The target is a DUF4384 domain-containing protein from Advenella.

Target sequence: MKLRTTITTLSVLMAAAFPLSSFSQTAAPDAKQSSLASGLVSDGGVSAELTSVVKTGNRVTVKVRFMETDPEANKISVVYSRLDKSAYENDFYLLAGDKKYLLLKDSAGKPLAPEKLVLAGKGKLRGIWYGTFPAPPAGESLMLFLPNIEPLGPFSIADE

Starting minibinder: QEEFNEDDFSEQDILNILANVNQSRDFREVLLWALEDYGITEEQAKKVWEKYKDKYGLDDFFEL

All structures and binding outcomes described here are computational predictions rather than measurements.

The predicted outcome of Q12A, S24M and A34I together is a loss of binding. Ala12 gives up the contact that Gln12, in the binder's first helix, makes with target Lys122. Met24, in a loop, settles against target Pro114, Ile128 and Tyr130, and Ile34, in the second helix, meets target Ile128. The binder shifts, so the added bulk may displace it more than it anchors it.

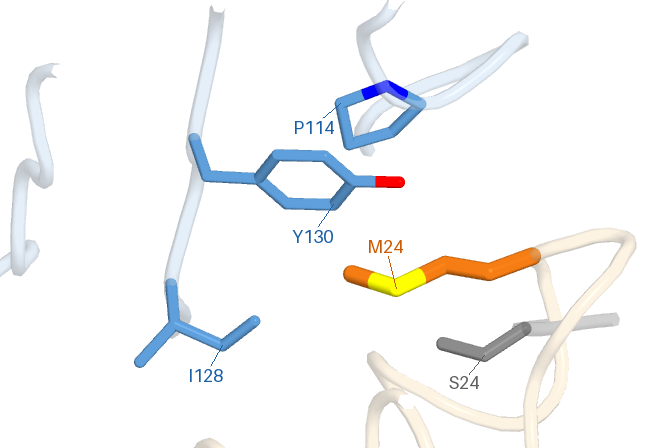
S24M beside target Pro114, Ile128 and Tyr130, with the old side chain gray, the new one orange and target residues blue. Dashes in these pictures mark polar contacts in a single prediction; the text follows the consensus of the predictions, so the two can differ.

In the F4Q, D13W, W33D mutant, predicted engagement of the target wanes sharply, and no reliable bound arrangement emerges. Binder Phe4 only grazes the target, but Asp13 hydrogen-bonds to the backbone of target Lys124 and Leu125, and Trp33 rests on target Lys63 and Tyr130. Losing a polar anchor and an aromatic surface at once is a plausible cause.

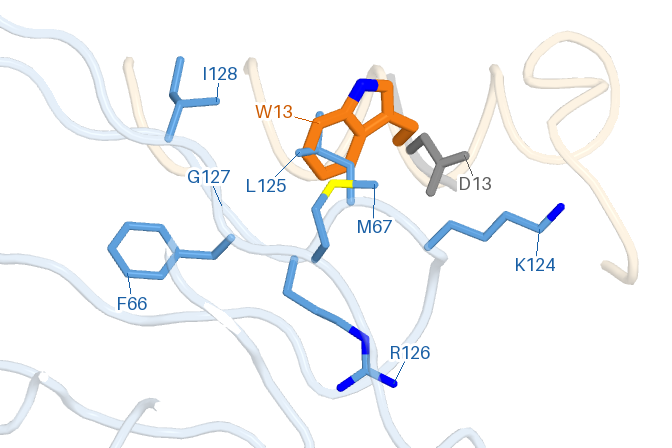
D13W laid onto the earlier design's pose, near target Lys124, Leu125 and Ile128.

The combination of D13Y, D26E and Y38D is a predicted downgrade to binding, and the binder docks differently. Tyr13 touches target Leu125 and Ile128 but lacks the backbone hydrogen bonds of Asp13. Asp38 trades the packing of Tyr38 against target Arg65, Leu125 and Ile128 for a salt bridge to target Lys63. Glu26 hydrogen-bonds to the backbone of target Ser107 but approaches the like charge of target Asp106.

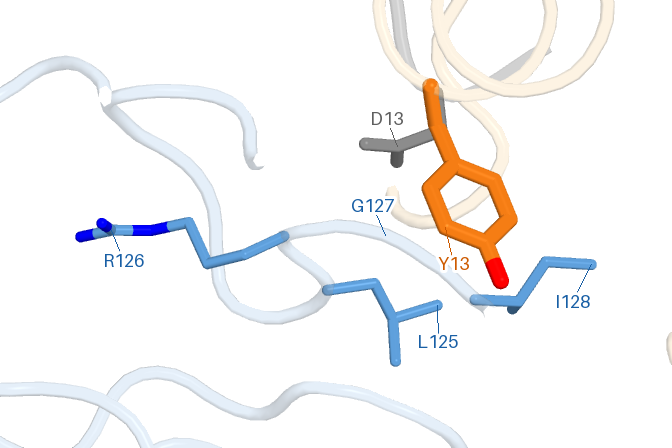
D13Y near target Leu125 and Ile128, with the old binder laid onto the new pose.

Introduced into the first helix, N20S is a predicted improvement for binding, and this mutant becomes the working design. Asn20 hydrogen-bonds to the backbone of target Val118 and Ile128, whereas Ser20 keeps only the bond to Ile128. The smaller side chain probably lets the helix seat more closely: as the binder shifts, its Asn16 reaches target Arg126, Ile17 reaches target Ile128, and Gln23 forms a main-chain hydrogen bond with target Glu115. A salt bridge from binder Arg25 to target Asp106 is lost.

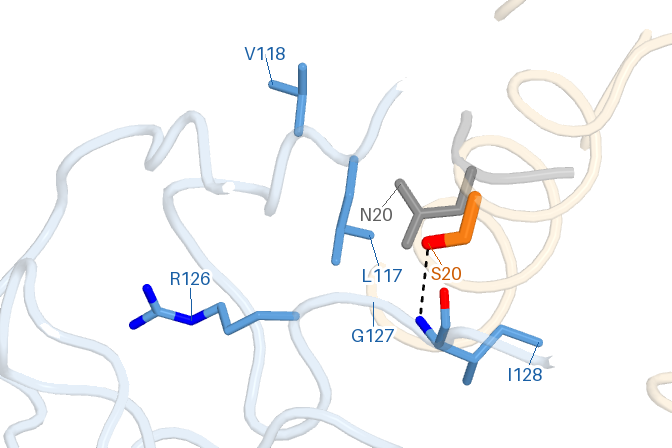
N20S beside target Val118, Gly127 and Ile128.

Relative to the working design, E2Q, F4L and N5F yield a binder predicted to be about equivalent, and they are not retained. All lie in the N-terminal loop, and none of the new side chains holds a steady contact. The packing of binder Phe4 against target Arg65 disappears and seems dispensable.

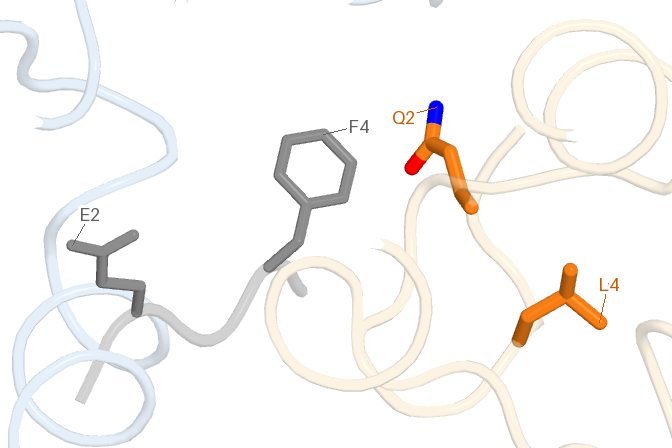
F4L and E2Q, with the old binder laid onto the new pose and no target residue close enough to draw.

With E3P, N16G and D37E in place, predicted binding falls steeply. Binder position 3 makes no steady contact in either form. Gly16 cannot reproduce the hydrogen bonds from Asn16 to the backbone of target Lys122 and Leu125, and glycine also tends to destabilize helices. In the second helix, Asp37 forms a salt bridge with target Lys63 and a hydrogen bond with target Tyr130, while the longer Glu37 merely brushes that lysine. Either loss could contribute.

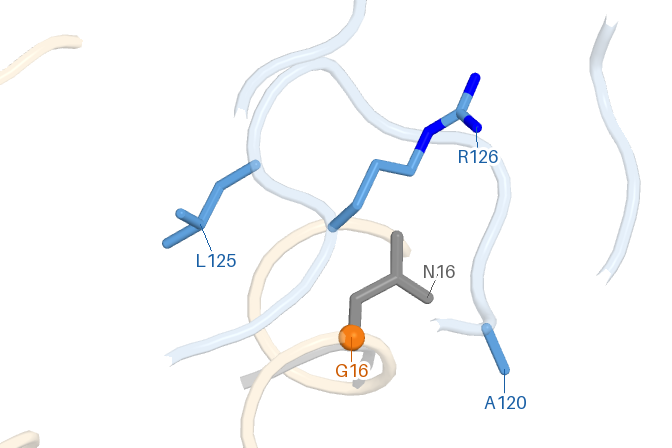
N16G near target Ala120, Leu125 and Arg126, with the old binder laid onto the new pose.

The computed outcome of E2F, R25K and D37N is a large loss of binding. Phe2 finds no lasting partner. Binder Arg25 lies against target Lys110 and pairs with target Glu115, but Lys25 does neither, despite keeping the charge. Asn37 retains the shape of aspartate without its charge and loses both target Lys63 and Tyr130. Chemically conservative substitutions can thus erase specific contacts.

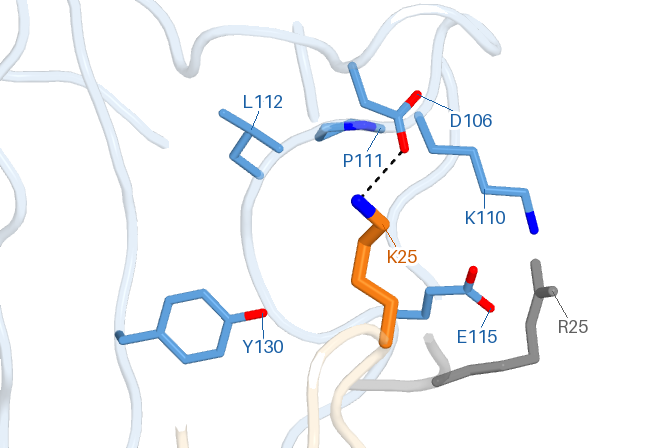
R25K near target Asp106, Lys110 and Glu115.

Modelled engagement of the target by the D7R mutant persists essentially unchanged, and the working design keeps Asp7. Neither side chain at this binder loop position makes steady contact, which probably explains why a charge reversal is tolerated.

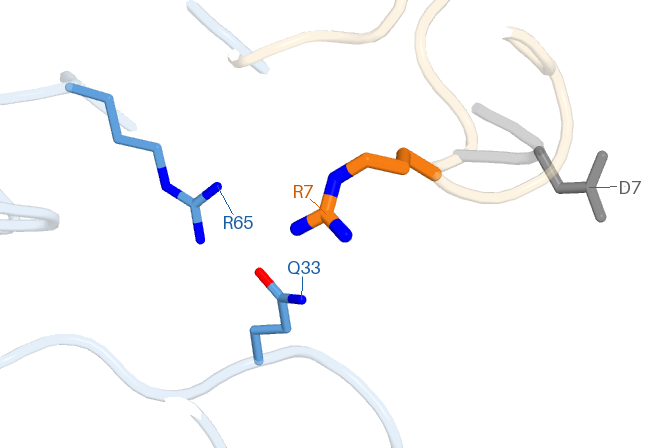
D7R with target Gln33 and Arg65, the old binder laid onto the new pose.

S24Q is a neutral substitution for predicted binding and is not adopted on its own. Gln24 extends the contact of Ser24 with target Pro114 to the neighboring Ala113. Binder Trp33 also gains target Val54, while binder Asn16 loses target Arg126, so the small changes may cancel.

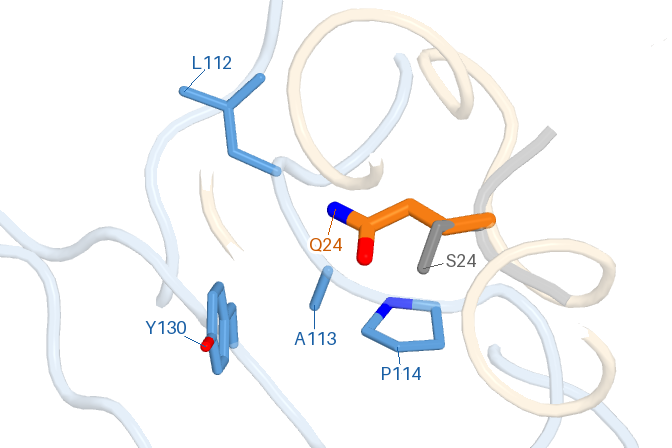
S24Q beside target Ala113 and Pro114.

Introduced into the working design, S20R is a severe setback for predicted binding and leaves no dependable model of the complex. Binder Ser20 sits against target Ile128 and hydrogen-bonds to its backbone. Arginine probably cannot fit there, consistent with a tight site that accepts asparagine but prefers serine.

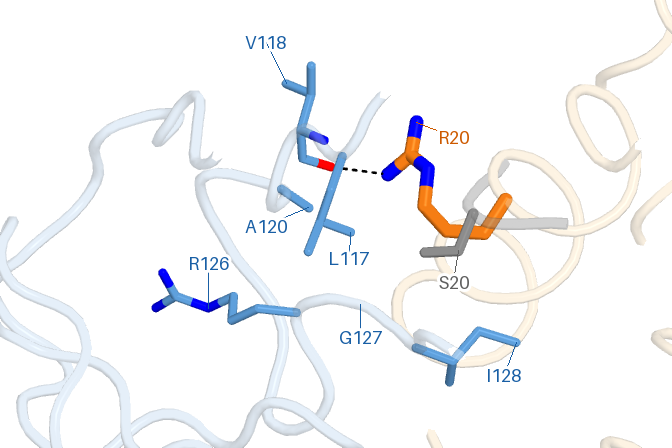
S20R among target Val118, Arg126, Gly127 and Ile128.

Compared with the working design, D13I, I17E and F27W make a far poorer predicted binder, with no convincing placement on the target. Ile13 has no side-chain group to accept the backbone hydrogen bonds of target Lys124 and Leu125. Glu17 puts a charge where isoleucine covers the nonpolar target Leu125 and Ile128. Binder Phe27 has no steady target contact, although tryptophan could disturb the second helix. The three effects cannot be separated.

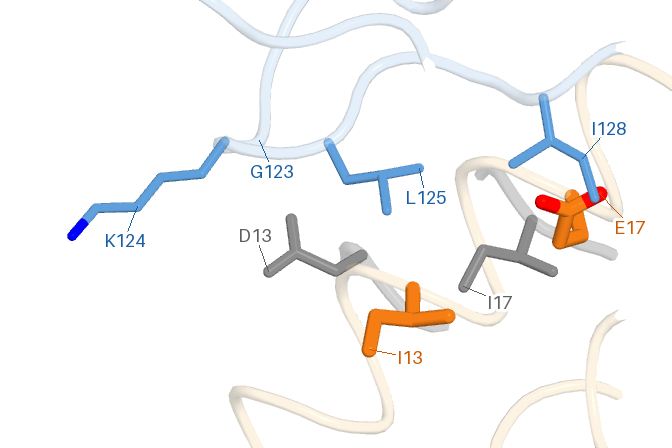
D13I and I17E laid onto the earlier design's pose, near target Lys124, Leu125 and Ile128.

With N5S, Q12N and D37E present, modelled binding drops markedly. Ser5 stays clear of the target, and Asn12 replaces packing against target Lys122 with a hydrogen bond to its backbone. Glu37 loses the links to target Lys63 and Tyr130, and the shifted binder also forfeits its Ile17 contact with target Ile128. Both mutants carrying Glu37 fare badly, suggesting that side-chain length matters here as well as charge.

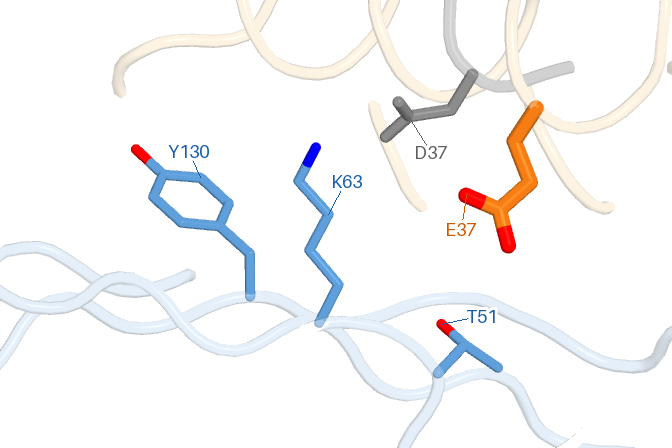
D37E near target Thr51, Lys63 and Tyr130.

The predicted outcome of N16D alone is a major loss of binding, with no trustworthy bound structure. Binder Asn16 packs against target Ala120 and Arg126 and hydrogen-bonds to the backbone of target Lys122 and Leu125. Aspartate is almost the same size, but it cannot donate a side-chain hydrogen bond and would probably bury a charge beside backbone carbonyls.

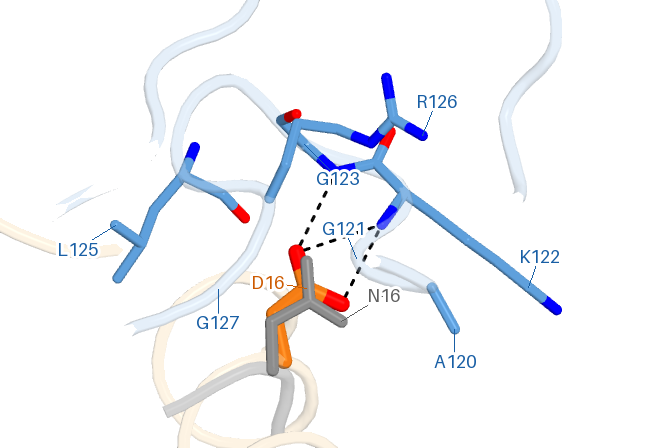
N16D among target Ala120, Lys122, Leu125 and Arg126.

With E2K, S24Q and E63K, predicted engagement of the target intensifies, and all three enter the working design. Gln24 again spans target Ala113 and Pro114, while the binder's new Lys2 and Lys63 make no steady contact with the target. Since S24Q alone is neutral, the contacts do not explain the gain. The lysines reduce the binder's considerable negative charge, which might help indirectly.

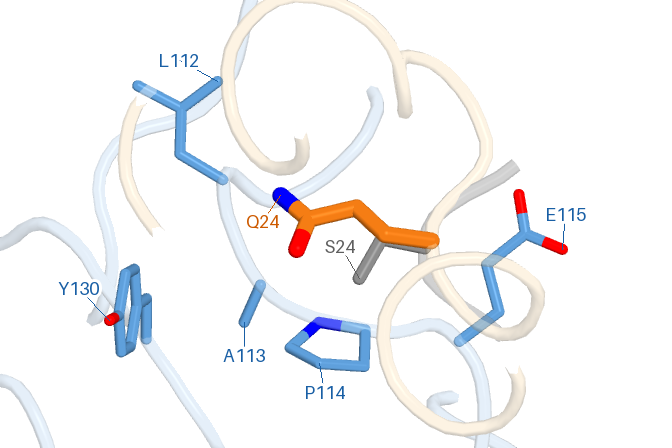
S24Q beside target Ala113, Pro114 and Glu115.

W33D by itself is a downgrade to predicted binding. From the binder's second helix, Trp33 covers target Val54, Thr61, Lys63 and Tyr130, all on strands. Asp33 offers only a salt bridge to target Lys63, and binder Gln24 slips off target Ala113. An exposed ion pair appears to be a poor replacement for broad aromatic packing.

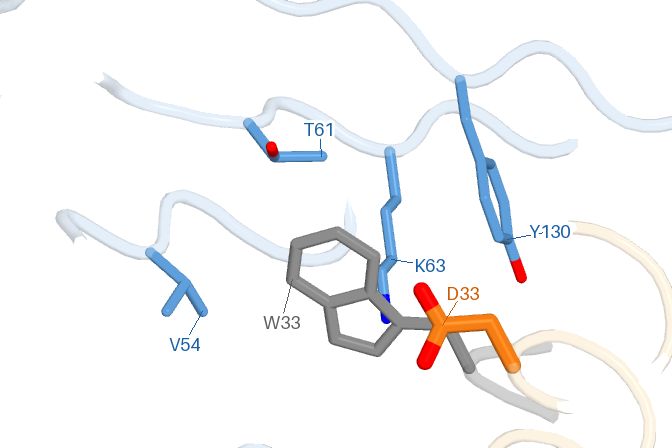
W33D facing target Val54, Thr61, Lys63 and Tyr130.

Introduced together, D8G, W33D and L35I are a setback for computed binding. Binder positions 8 and 35 have no steady target contacts before or after. Asp33 pairs with target Lys63 and touches target Tyr130 but leaves target Val54 and Thr61 uncovered, and binder Asp37 no longer packs against the lysine. The result resembles that of W33D alone, which is probably the main cause.

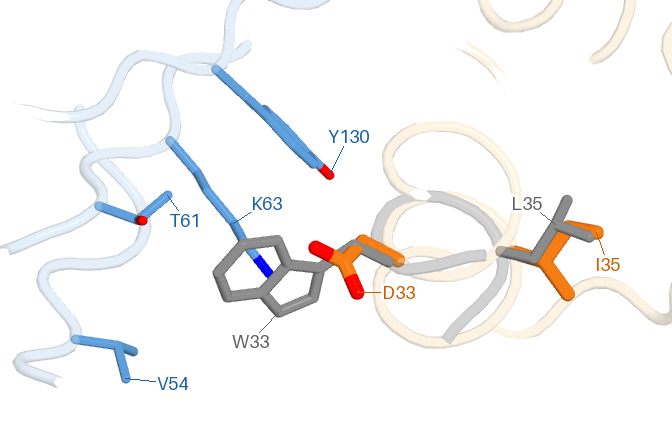
W33D and L35I, with target Val54, Thr61, Lys63 and Tyr130.

Relative to the working design, R25E, A34T and Y38D give a much poorer predicted binder. Glu25 loses the contacts of arginine with target Lys110 and Glu115, while Thr34 comes to rest on target Ile128. Asp38 forms a salt bridge with target Arg65 but abandons target Leu125 and Ile128. Binder Ser20, Gln23 and Gln24 each lose a contact as the pose moves, so the disruption extends beyond the substituted sites.

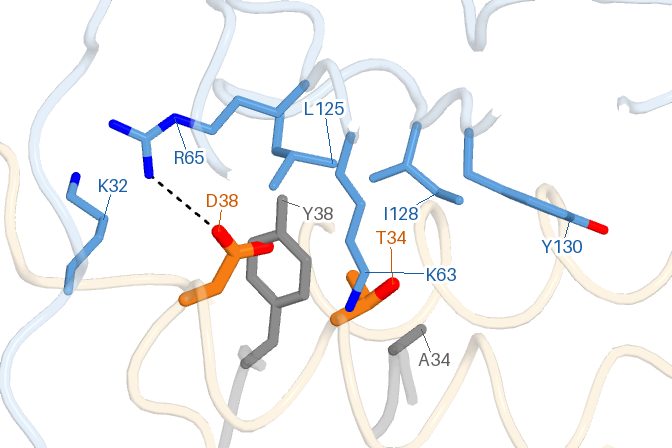
Y38D and A34T near target Arg65, Leu125 and Ile128.

The best design overall carries E2K, N20S, S24Q and E63K. Its interface is modelled with confidence, and it is predicted to bind far better than the starting design.

Final minibinder: QKEFNEDDFSEQDILNILASVNQQRDFREVLLWALEDYGITEEQAKKVWEKYKDKYGLDDFFKL

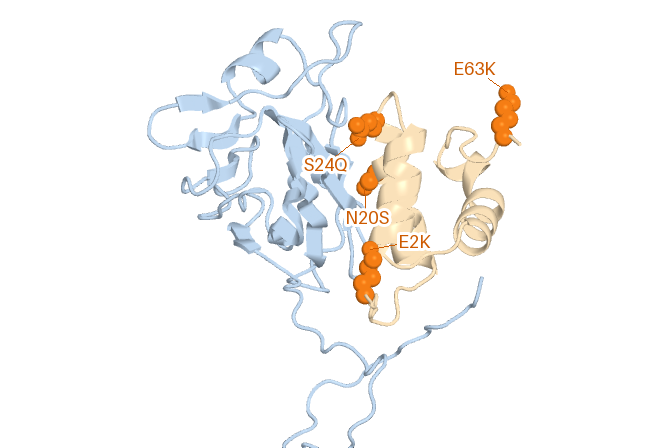
The final complex, with the target pale blue, the binder pale orange and side chains that differ from the start shown as orange spheres.

The predictions favor a first helix that fits closely against the target segment from Lys122 to Ile128 and satisfies its exposed backbone. Single substitutions support a neutral amide at binder position 16 and a small serine at position 20, and argue against aspartate at the former and a long side chain at the latter. Asp13 adds backbone hydrogen bonds, while Phe9, Ile17 and Tyr38 cover target Leu125, the latter two also reaching target Ile128. Binder Gln23 hydrogen-bonds to the backbone of target Glu115 and Val118, with Gln24 and Arg25 adding contacts nearby.

On the second helix, the predictions favor a large aromatic residue at position 33, over target Val54, Thr61, Lys63 and Tyr130, and a short acidic residue at position 37, linking the last two. The preferences at binder positions 13, 17, 25, 37 and 38 are less certain because they come only from combined substitutions. The N-terminal loop appears largely tolerant of change. The changes to avoid are those predicted to crowd the first helix, strip its backbone hydrogen bonds, or exchange aromatic packing for a salt bridge to one of the target's basic residues.